The binder, a nanobody, covered a surface of the YqaJ viral recombinase family protein from Eubacteriales where several helices meet a short strand and the C-terminal tail. This surface mixes aromatic and aliphatic side chains with charged ones.

Target sequence: MILHDPQTRQEWLMHRKGGIGGSDAACVVGLNQYKSNVQLWEEKVGLSKAKDISNQAAVAFGIAAEPVIRDLFRVEHPEFEIEHHPFRMYAEENHKWLYATLDGELMLRQENARGILEIKTCTLQNSVQWEEWNNQLPQNYYVQVLHQLLATGWDFVCLCAYLRYTSGGMPRKQIREYTIMRSDVLDDLEWLLEKEETFWQMVQTQAKPALILPEI

Starting nanobody sequence: QVQLVETGGGLVQPGGSLRLSCTASGYIKNEESMNWVRQAPGKGLEWLSGIDRDGGSTYYVDSVKGRFTISRDNAKNTLYLQMNSLQPDDTAVYFCARVEKGLRGGRGLYYWGQGTQVTVSS

Numbering runs sequentially along each chain and follows no antibody scheme. Most starting contacts came from the binder's third complementarity-determining region (CDR3), which reached from target Tyr142, Asp188 and Trp191 on the helices to target Glu215 in the tail. All structures and binding outcomes here were estimated by computation, and none was measured.

## Step 1: R107S

R107S was predicted to be harmless, with no clear gain. Binder Arg107 had packed against target Glu215 and formed a salt bridge with it. Serine kept the packing but lost the charge pair, while binder Arg104 gained a hydrogen bond to the backbone of target Asp184. The salt bridge was apparently dispensable or compensated for. The starting design remained the current lead.

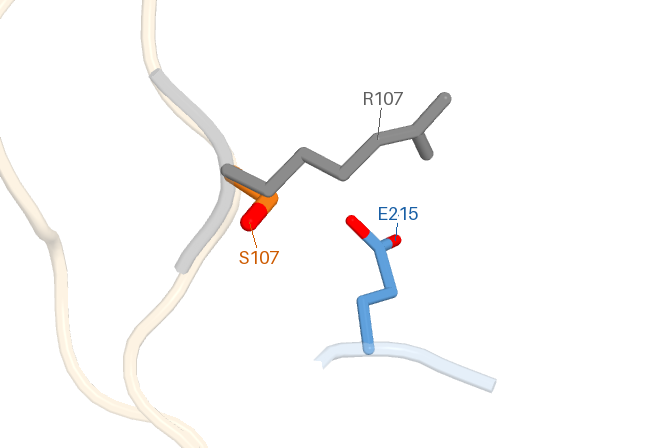
R107S beside target Glu215, with the old side chain in gray, the new one in orange and the target in blue. Only one of the repeated predictions is pictured each time, with dashes for its possible hydrogen bonds; a bond that most other predictions lack is treated as absent in the text.

## Step 2: E100Y/L103K/R107Y

With E100Y/L103K/R107Y, predicted binding was far weaker. Binder Glu100 and Arg107 had formed salt bridges with target Lys195 and Glu215, while binder Leu103 had rested against target Tyr142, Asp188 and Trp191. The variant could not be placed reliably and was dropped. Losing both charge pairs, or putting a charge into a largely aromatic patch, may have been responsible.

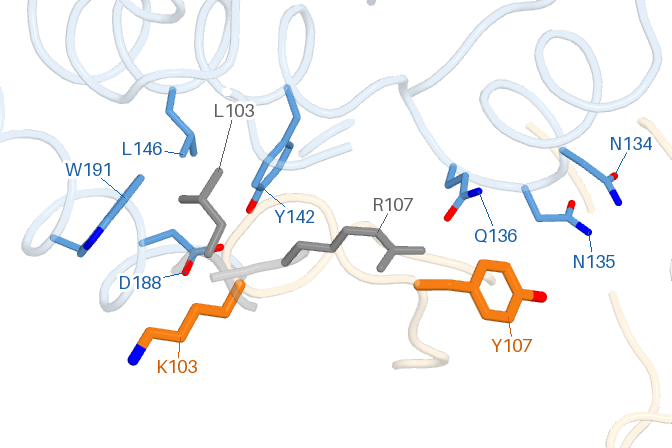
L103K and R107Y, shown with target residues including Tyr142, Asp188 and Trp191.

## Step 3: E100S/R104Y/L109I

E100S/R104Y/L109I was computed to be strongly unfavorable and was not kept. Serine removed the binder charge that had paired with target Lys195. Isoleucine reshaped a side chain lying on target Trp191 and Ile212, and tyrosine replaced binder Arg104, whose backbone had hydrogen-bonded to target Asp188. The new contacts were too uncertain to show which change mattered.

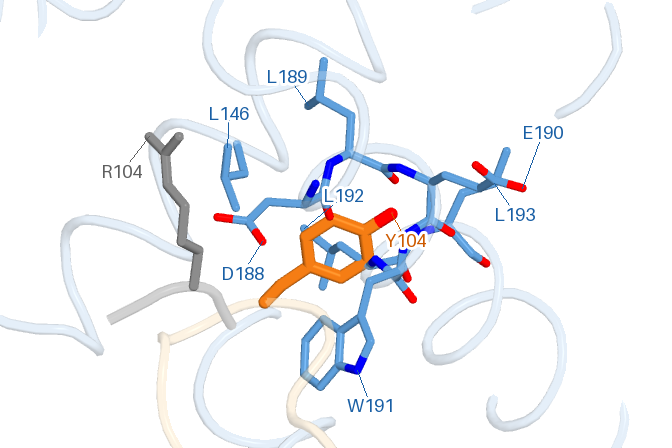
R104Y overlaid on the earlier design's pose, near target Asp188, Trp191 and Leu192.

## Step 4: Y27P/R104N

Computed binding went up with Y27P/R104N, which became the current lead. Neither tyrosine nor proline at binder position 27, in CDR1, held a steady target contact. Binder Asn104 retained the backbone hydrogen bond to target Asp188 and also packed against that residue. Elsewhere, binder Gln1 gained a hydrogen bond to the backbone of target Ala210. The shorter asparagine may have fitted better beside the helix, although the two substitutions were not separated.

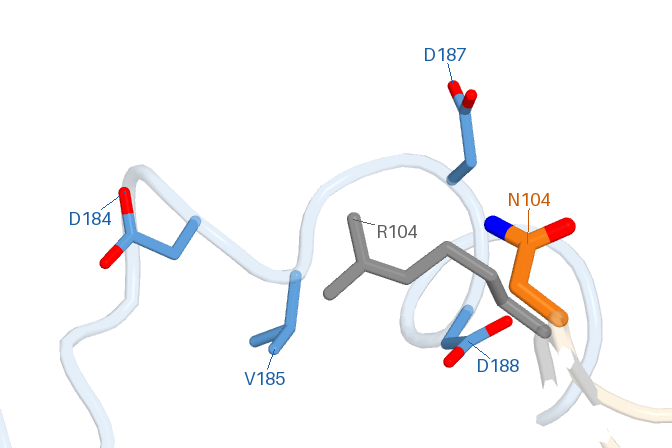
R104N with target Asp184, Val185, Asp187 and Asp188.

## Step 5: P27Y/L103F/R107S

P27Y/L103F/R107S was predicted to be helpful, and all three substitutions entered the current lead. Binder Phe103 kept leucine's contacts with target Tyr142, Asp188 and Trp191 and added Gln139 and Val143, suggesting that the larger ring filled this patch more fully.

Binder Arg107 had by then only grazed the target, whereas Ser107 hydrogen-bonded to target Gln139 through both backbone and side chain. The restored binder Tyr27 brushed target Glu194, and binder Gly108 lost its backbone hydrogen bonds to target Glu215. R107S alone had made little difference in the starting design, but its share of this gain was unknown.

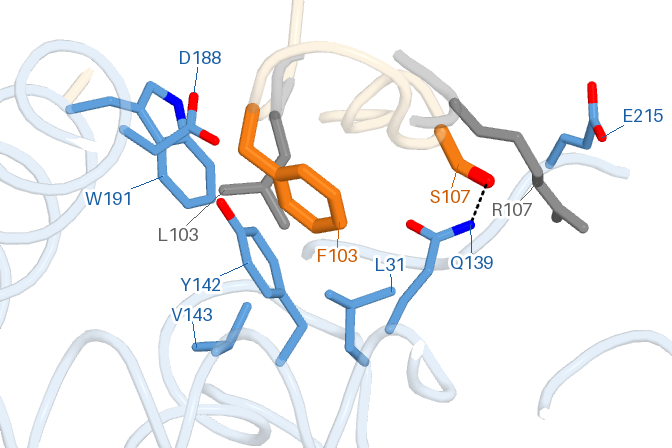
L103F and R107S with target Gln139, Tyr142, Val143, Trp191 and Glu215.

## Step 6: G105R/L109I/Y110F

Computed binding went down sharply with G105R/L109I/Y110F, so the current lead stood. Binder Leu109 had packed against target Val29, Trp191 and Ile212. Binder Tyr110 had paired its backbone with target Leu213 and leaned on Glu215, while binder Gly105 had no steady contact. No dependable pose emerged. Isoleucine's branching near the backbone, the missing tyrosine hydroxyl or the loss of glycine's flexibility could each have disturbed the loop.

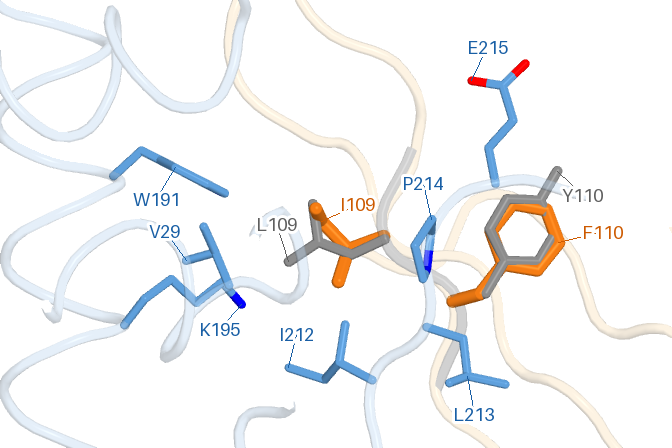
Y110F and L109I near target Val29, Trp191, Ile212 and Glu215.

## Step 7: Y27V/L109F/Y110R

Y27V/L109F/Y110R was predicted to be very harmful and was set aside. Binder Tyr27 had made only marginal contact, whereas Leu109 and Tyr110 sat within the interface. Phenylalanine may have been too bulky for the space by target Trp191 and Ile212. Arginine could in principle have paired with target Glu215, but the variant's placement was too doubtful to tell.

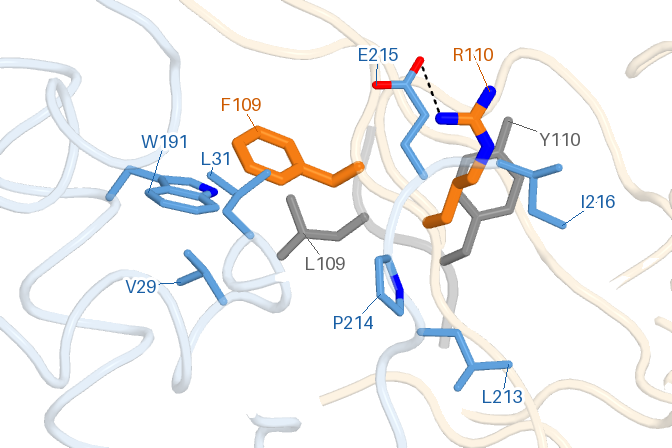
Y110R and L109F with target Val29, Trp191, Leu213 and Glu215.

## Step 8: Y27I/Y110S/Y111N

For Y27I/Y110S/Y111N, predicted binding was much weaker than for the current lead, which was retained. Binder Tyr111 had hydrogen-bonded to target Lys195 and packed against Ile212. Alongside the change at peripheral position 27, two adjacent binder rings gave way to small polar groups. This plausibly stripped packing from the target's strand and tail, though the new contacts could not be established.

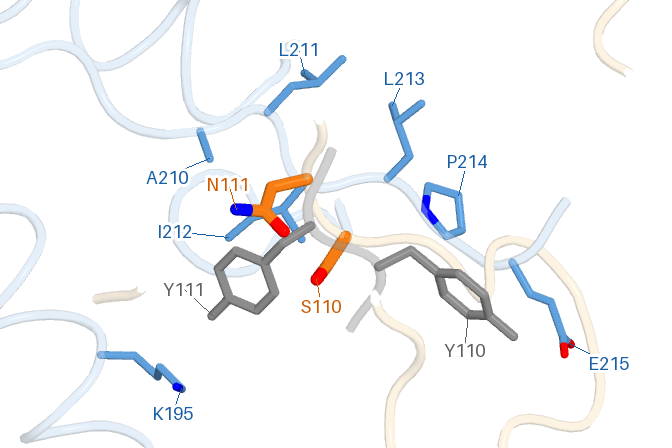
Y110S and Y111N superimposed on the earlier design's pose, with target Lys195, Ile212, Leu213 and Glu215.

## Step 9: G102P/F103L/Y110F

G102P/F103L/Y110F was computed to be highly unfavorable and went no further. Binder Gly102 had lightly touched target Trp191, and the variant gave no trustworthy contacts for comparison. Leucine had served at binder position 103 in earlier leads, so its return seemed unlikely to explain the whole loss. Proline may have distorted the loop, and Y110F had also been present in the decline at step 6.

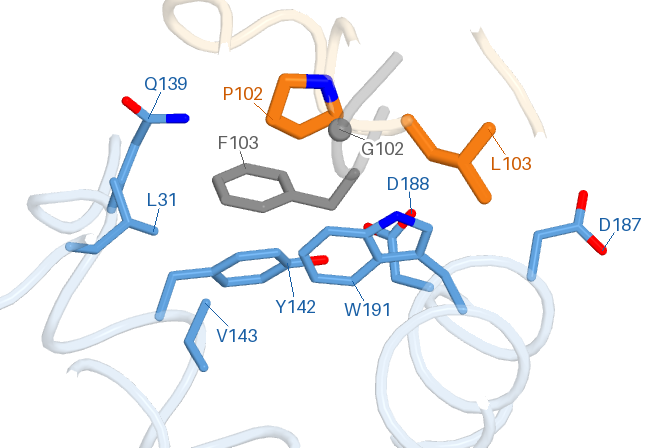
F103L and G102P beside target Tyr142, Val143, Asp188 and Trp191.

## Step 10: F103N

F103N alone sent computed binding far down, and the current lead kept phenylalanine. The ring had contacted target Gln139, Tyr142, Val143, Asp188 and Trp191, and with asparagine the binder had no convincing placement. This step isolated position 103 as important, probably because a small polar amide could not replace a broad nonpolar surface.

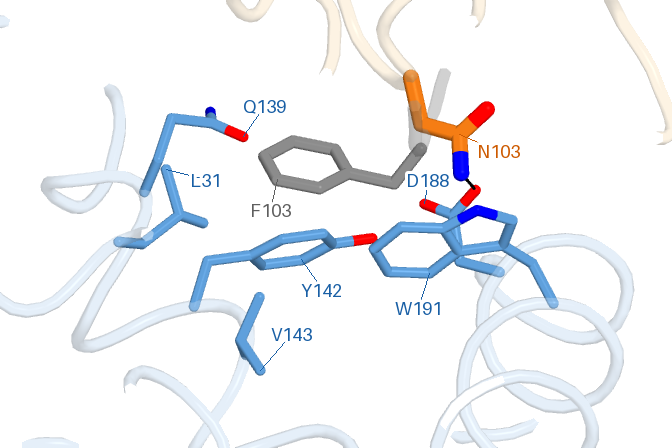
F103N among target Gln139, Tyr142, Val143, Asp188 and Trp191.

## Step 11: G102Q/F103H

G102Q/F103H made predicted binding much weaker and was discarded. Histidine preserved a ring at binder position 103, but a smaller, more polar one that may have suited target Tyr142, Val143 and Trp191 poorly. Glutamine added bulk where binder Gly102 had approached the same tryptophan. With the pose unresolved, either explanation remained possible.

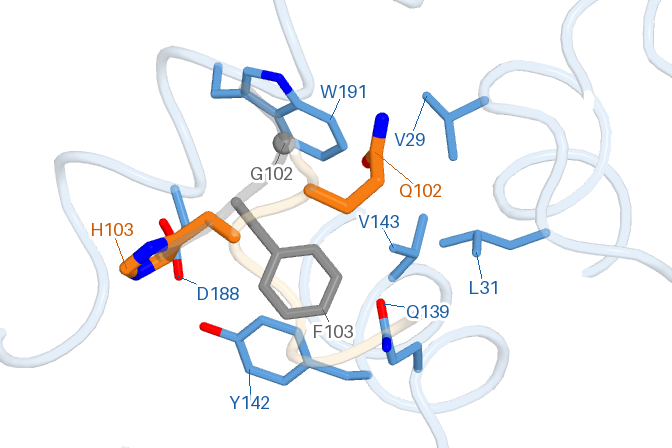
F103H and G102Q laid onto the earlier design's pose, near target Tyr142, Val143 and Trp191.

## Step 12: G102L/L109M

The pair G102L/L109M was predicted to be severely harmful, leaving the current lead unchanged. Both original binder residues had lain next to target Trp191, and their replacements could not be located with confidence. Both new side chains were hydrophobic, so shape may have been the problem, through crowding at position 102 or a poorer fit of the longer methionine at 109.

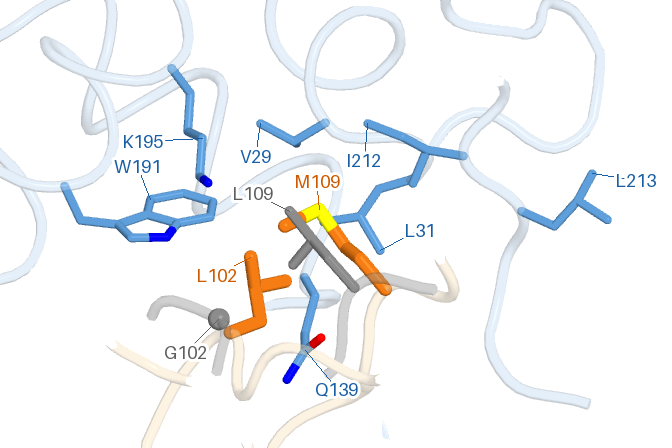
L109M and G102L with target Val29, Trp191, Lys195 and Ile212.

## Step 13: Y110A/Y111R

Y110A/Y111R brought computed binding down steeply and was not adopted. As in step 8, the binder lost the rings that had packed against target Glu215 and Ile212. Arginine might also have been repelled by target Lys195, the former hydrogen-bond partner of binder Tyr111, but there was no reliable geometry to check this against.

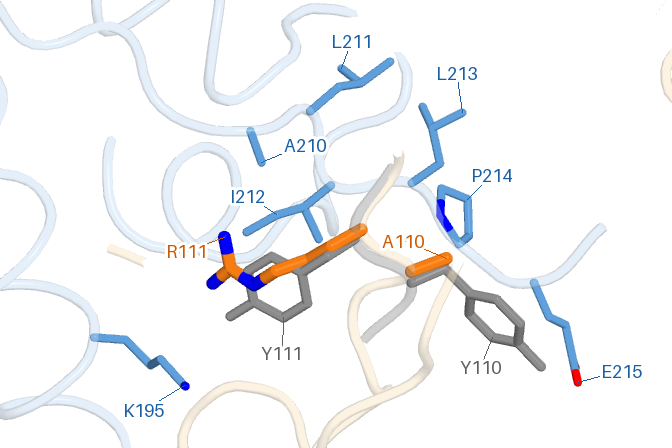
Y110A and Y111R placed on the earlier design's pose, beside target Lys195, Ile212 and Glu215.

## Step 14: N104Y/G105R/S107I

N104Y/G105R/S107I was computed to be unfavorable by a wide margin, and the current lead held. Isoleucine lacked the hydroxyl through which binder Ser107 had bonded to target Gln139. The other substitutions enlarged binder Asn104, beside target Asp188, and the neighboring binder Gly105. The binding mode became uncertain, perhaps because the loop could not take this combined bulk.

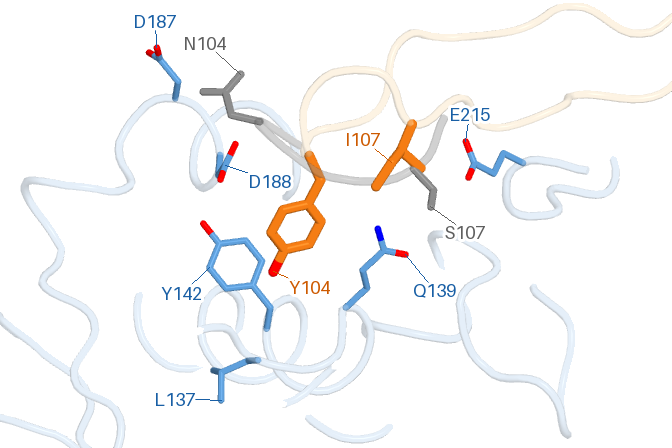
N104Y and S107I near target Gln139, Tyr142, Asp188 and Glu215.

## Step 15: G108P

With G108P, predicted binding was stronger, and the variant became the current lead. Binder Gly108 had no steady target contact, and proline only skimmed target Pro214, so direct packing explained little. Binder Gln1 exchanged its hydrogen bond to target Ala210 for bonds to Val28, Asn37 and Thr198, while binder Tyr111 lost its bond to target Lys195. Proline restricts the backbone and may have held CDR3 nearer its bound shape.

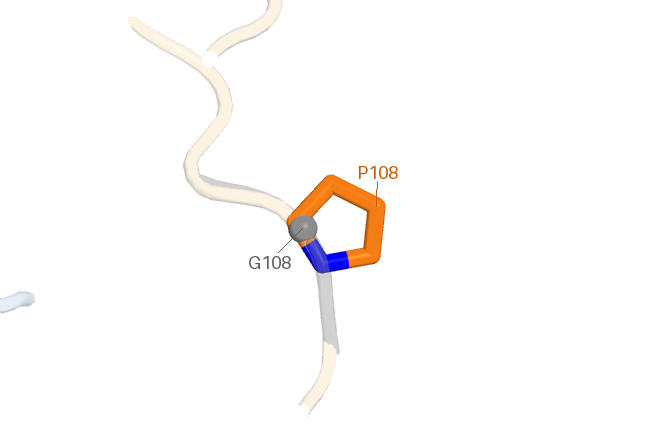
A close-up of G108P in the binder.

## The resulting design and the target's preferences

The best design overall carried L103F/R104N/R107S/G108P. Its predicted binding was far stronger than that of the start, and its interface was modelled with moderate confidence.

Final nanobody sequence: QVQLVETGGGLVQPGGSLRLSCTASGYIKNEESMNWVRQAPGKGLEWLSGIDRDGGSTYYVDSVKGRFTISRDNAKNTLYLQMNSLQPDDTAVYFCARVEKGFNGGSPLYYWGQGTQVTVSS

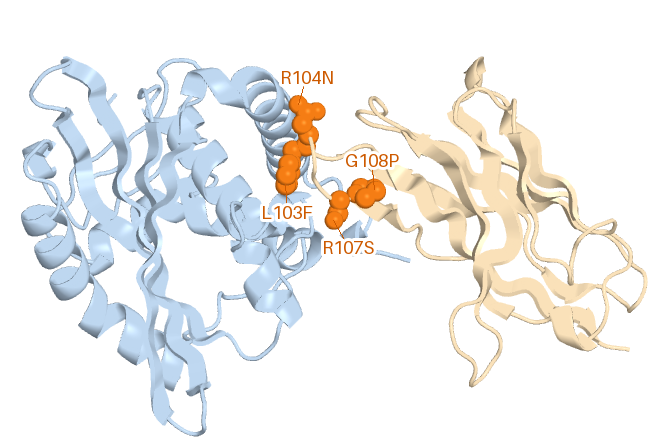
The whole final complex, with the target in pale blue, the binder in pale orange and the side chains changed from the start as orange spheres.

The predictions favored a large nonpolar side chain at binder position 103, with phenylalanine covering target Tyr142, Val143 and Trp191. Around it, they favored a design with compact polar residues, binder Asn104 and Ser107, bonding to target Asp188 and Gln139, followed by a rigid Pro108.

The favored interface also kept binder Glu100 paired with target Lys195, binder Leu109 against target Val29, Trp191 and Ile212, and binder Tyr27 and Asn30 bonded to target Glu194. The binder's aromatic Tyr110, Tyr111 and framework Trp112 lined the strand and tail, with Tyr110 and Trp112 making backbone hydrogen bonds to target Leu213 and Leu211. The binder's N-terminus added further contacts.

The clearest thing to avoid was a small polar residue at binder position 103. Predicted binding also fell whenever binder Glu100, Gly102, Gly105, Leu109, Tyr110 or Tyr111 was replaced, even when the replacement was conservative. Those substitutions always came in combinations, so the predictions favored preserving these residues without showing that each was essential.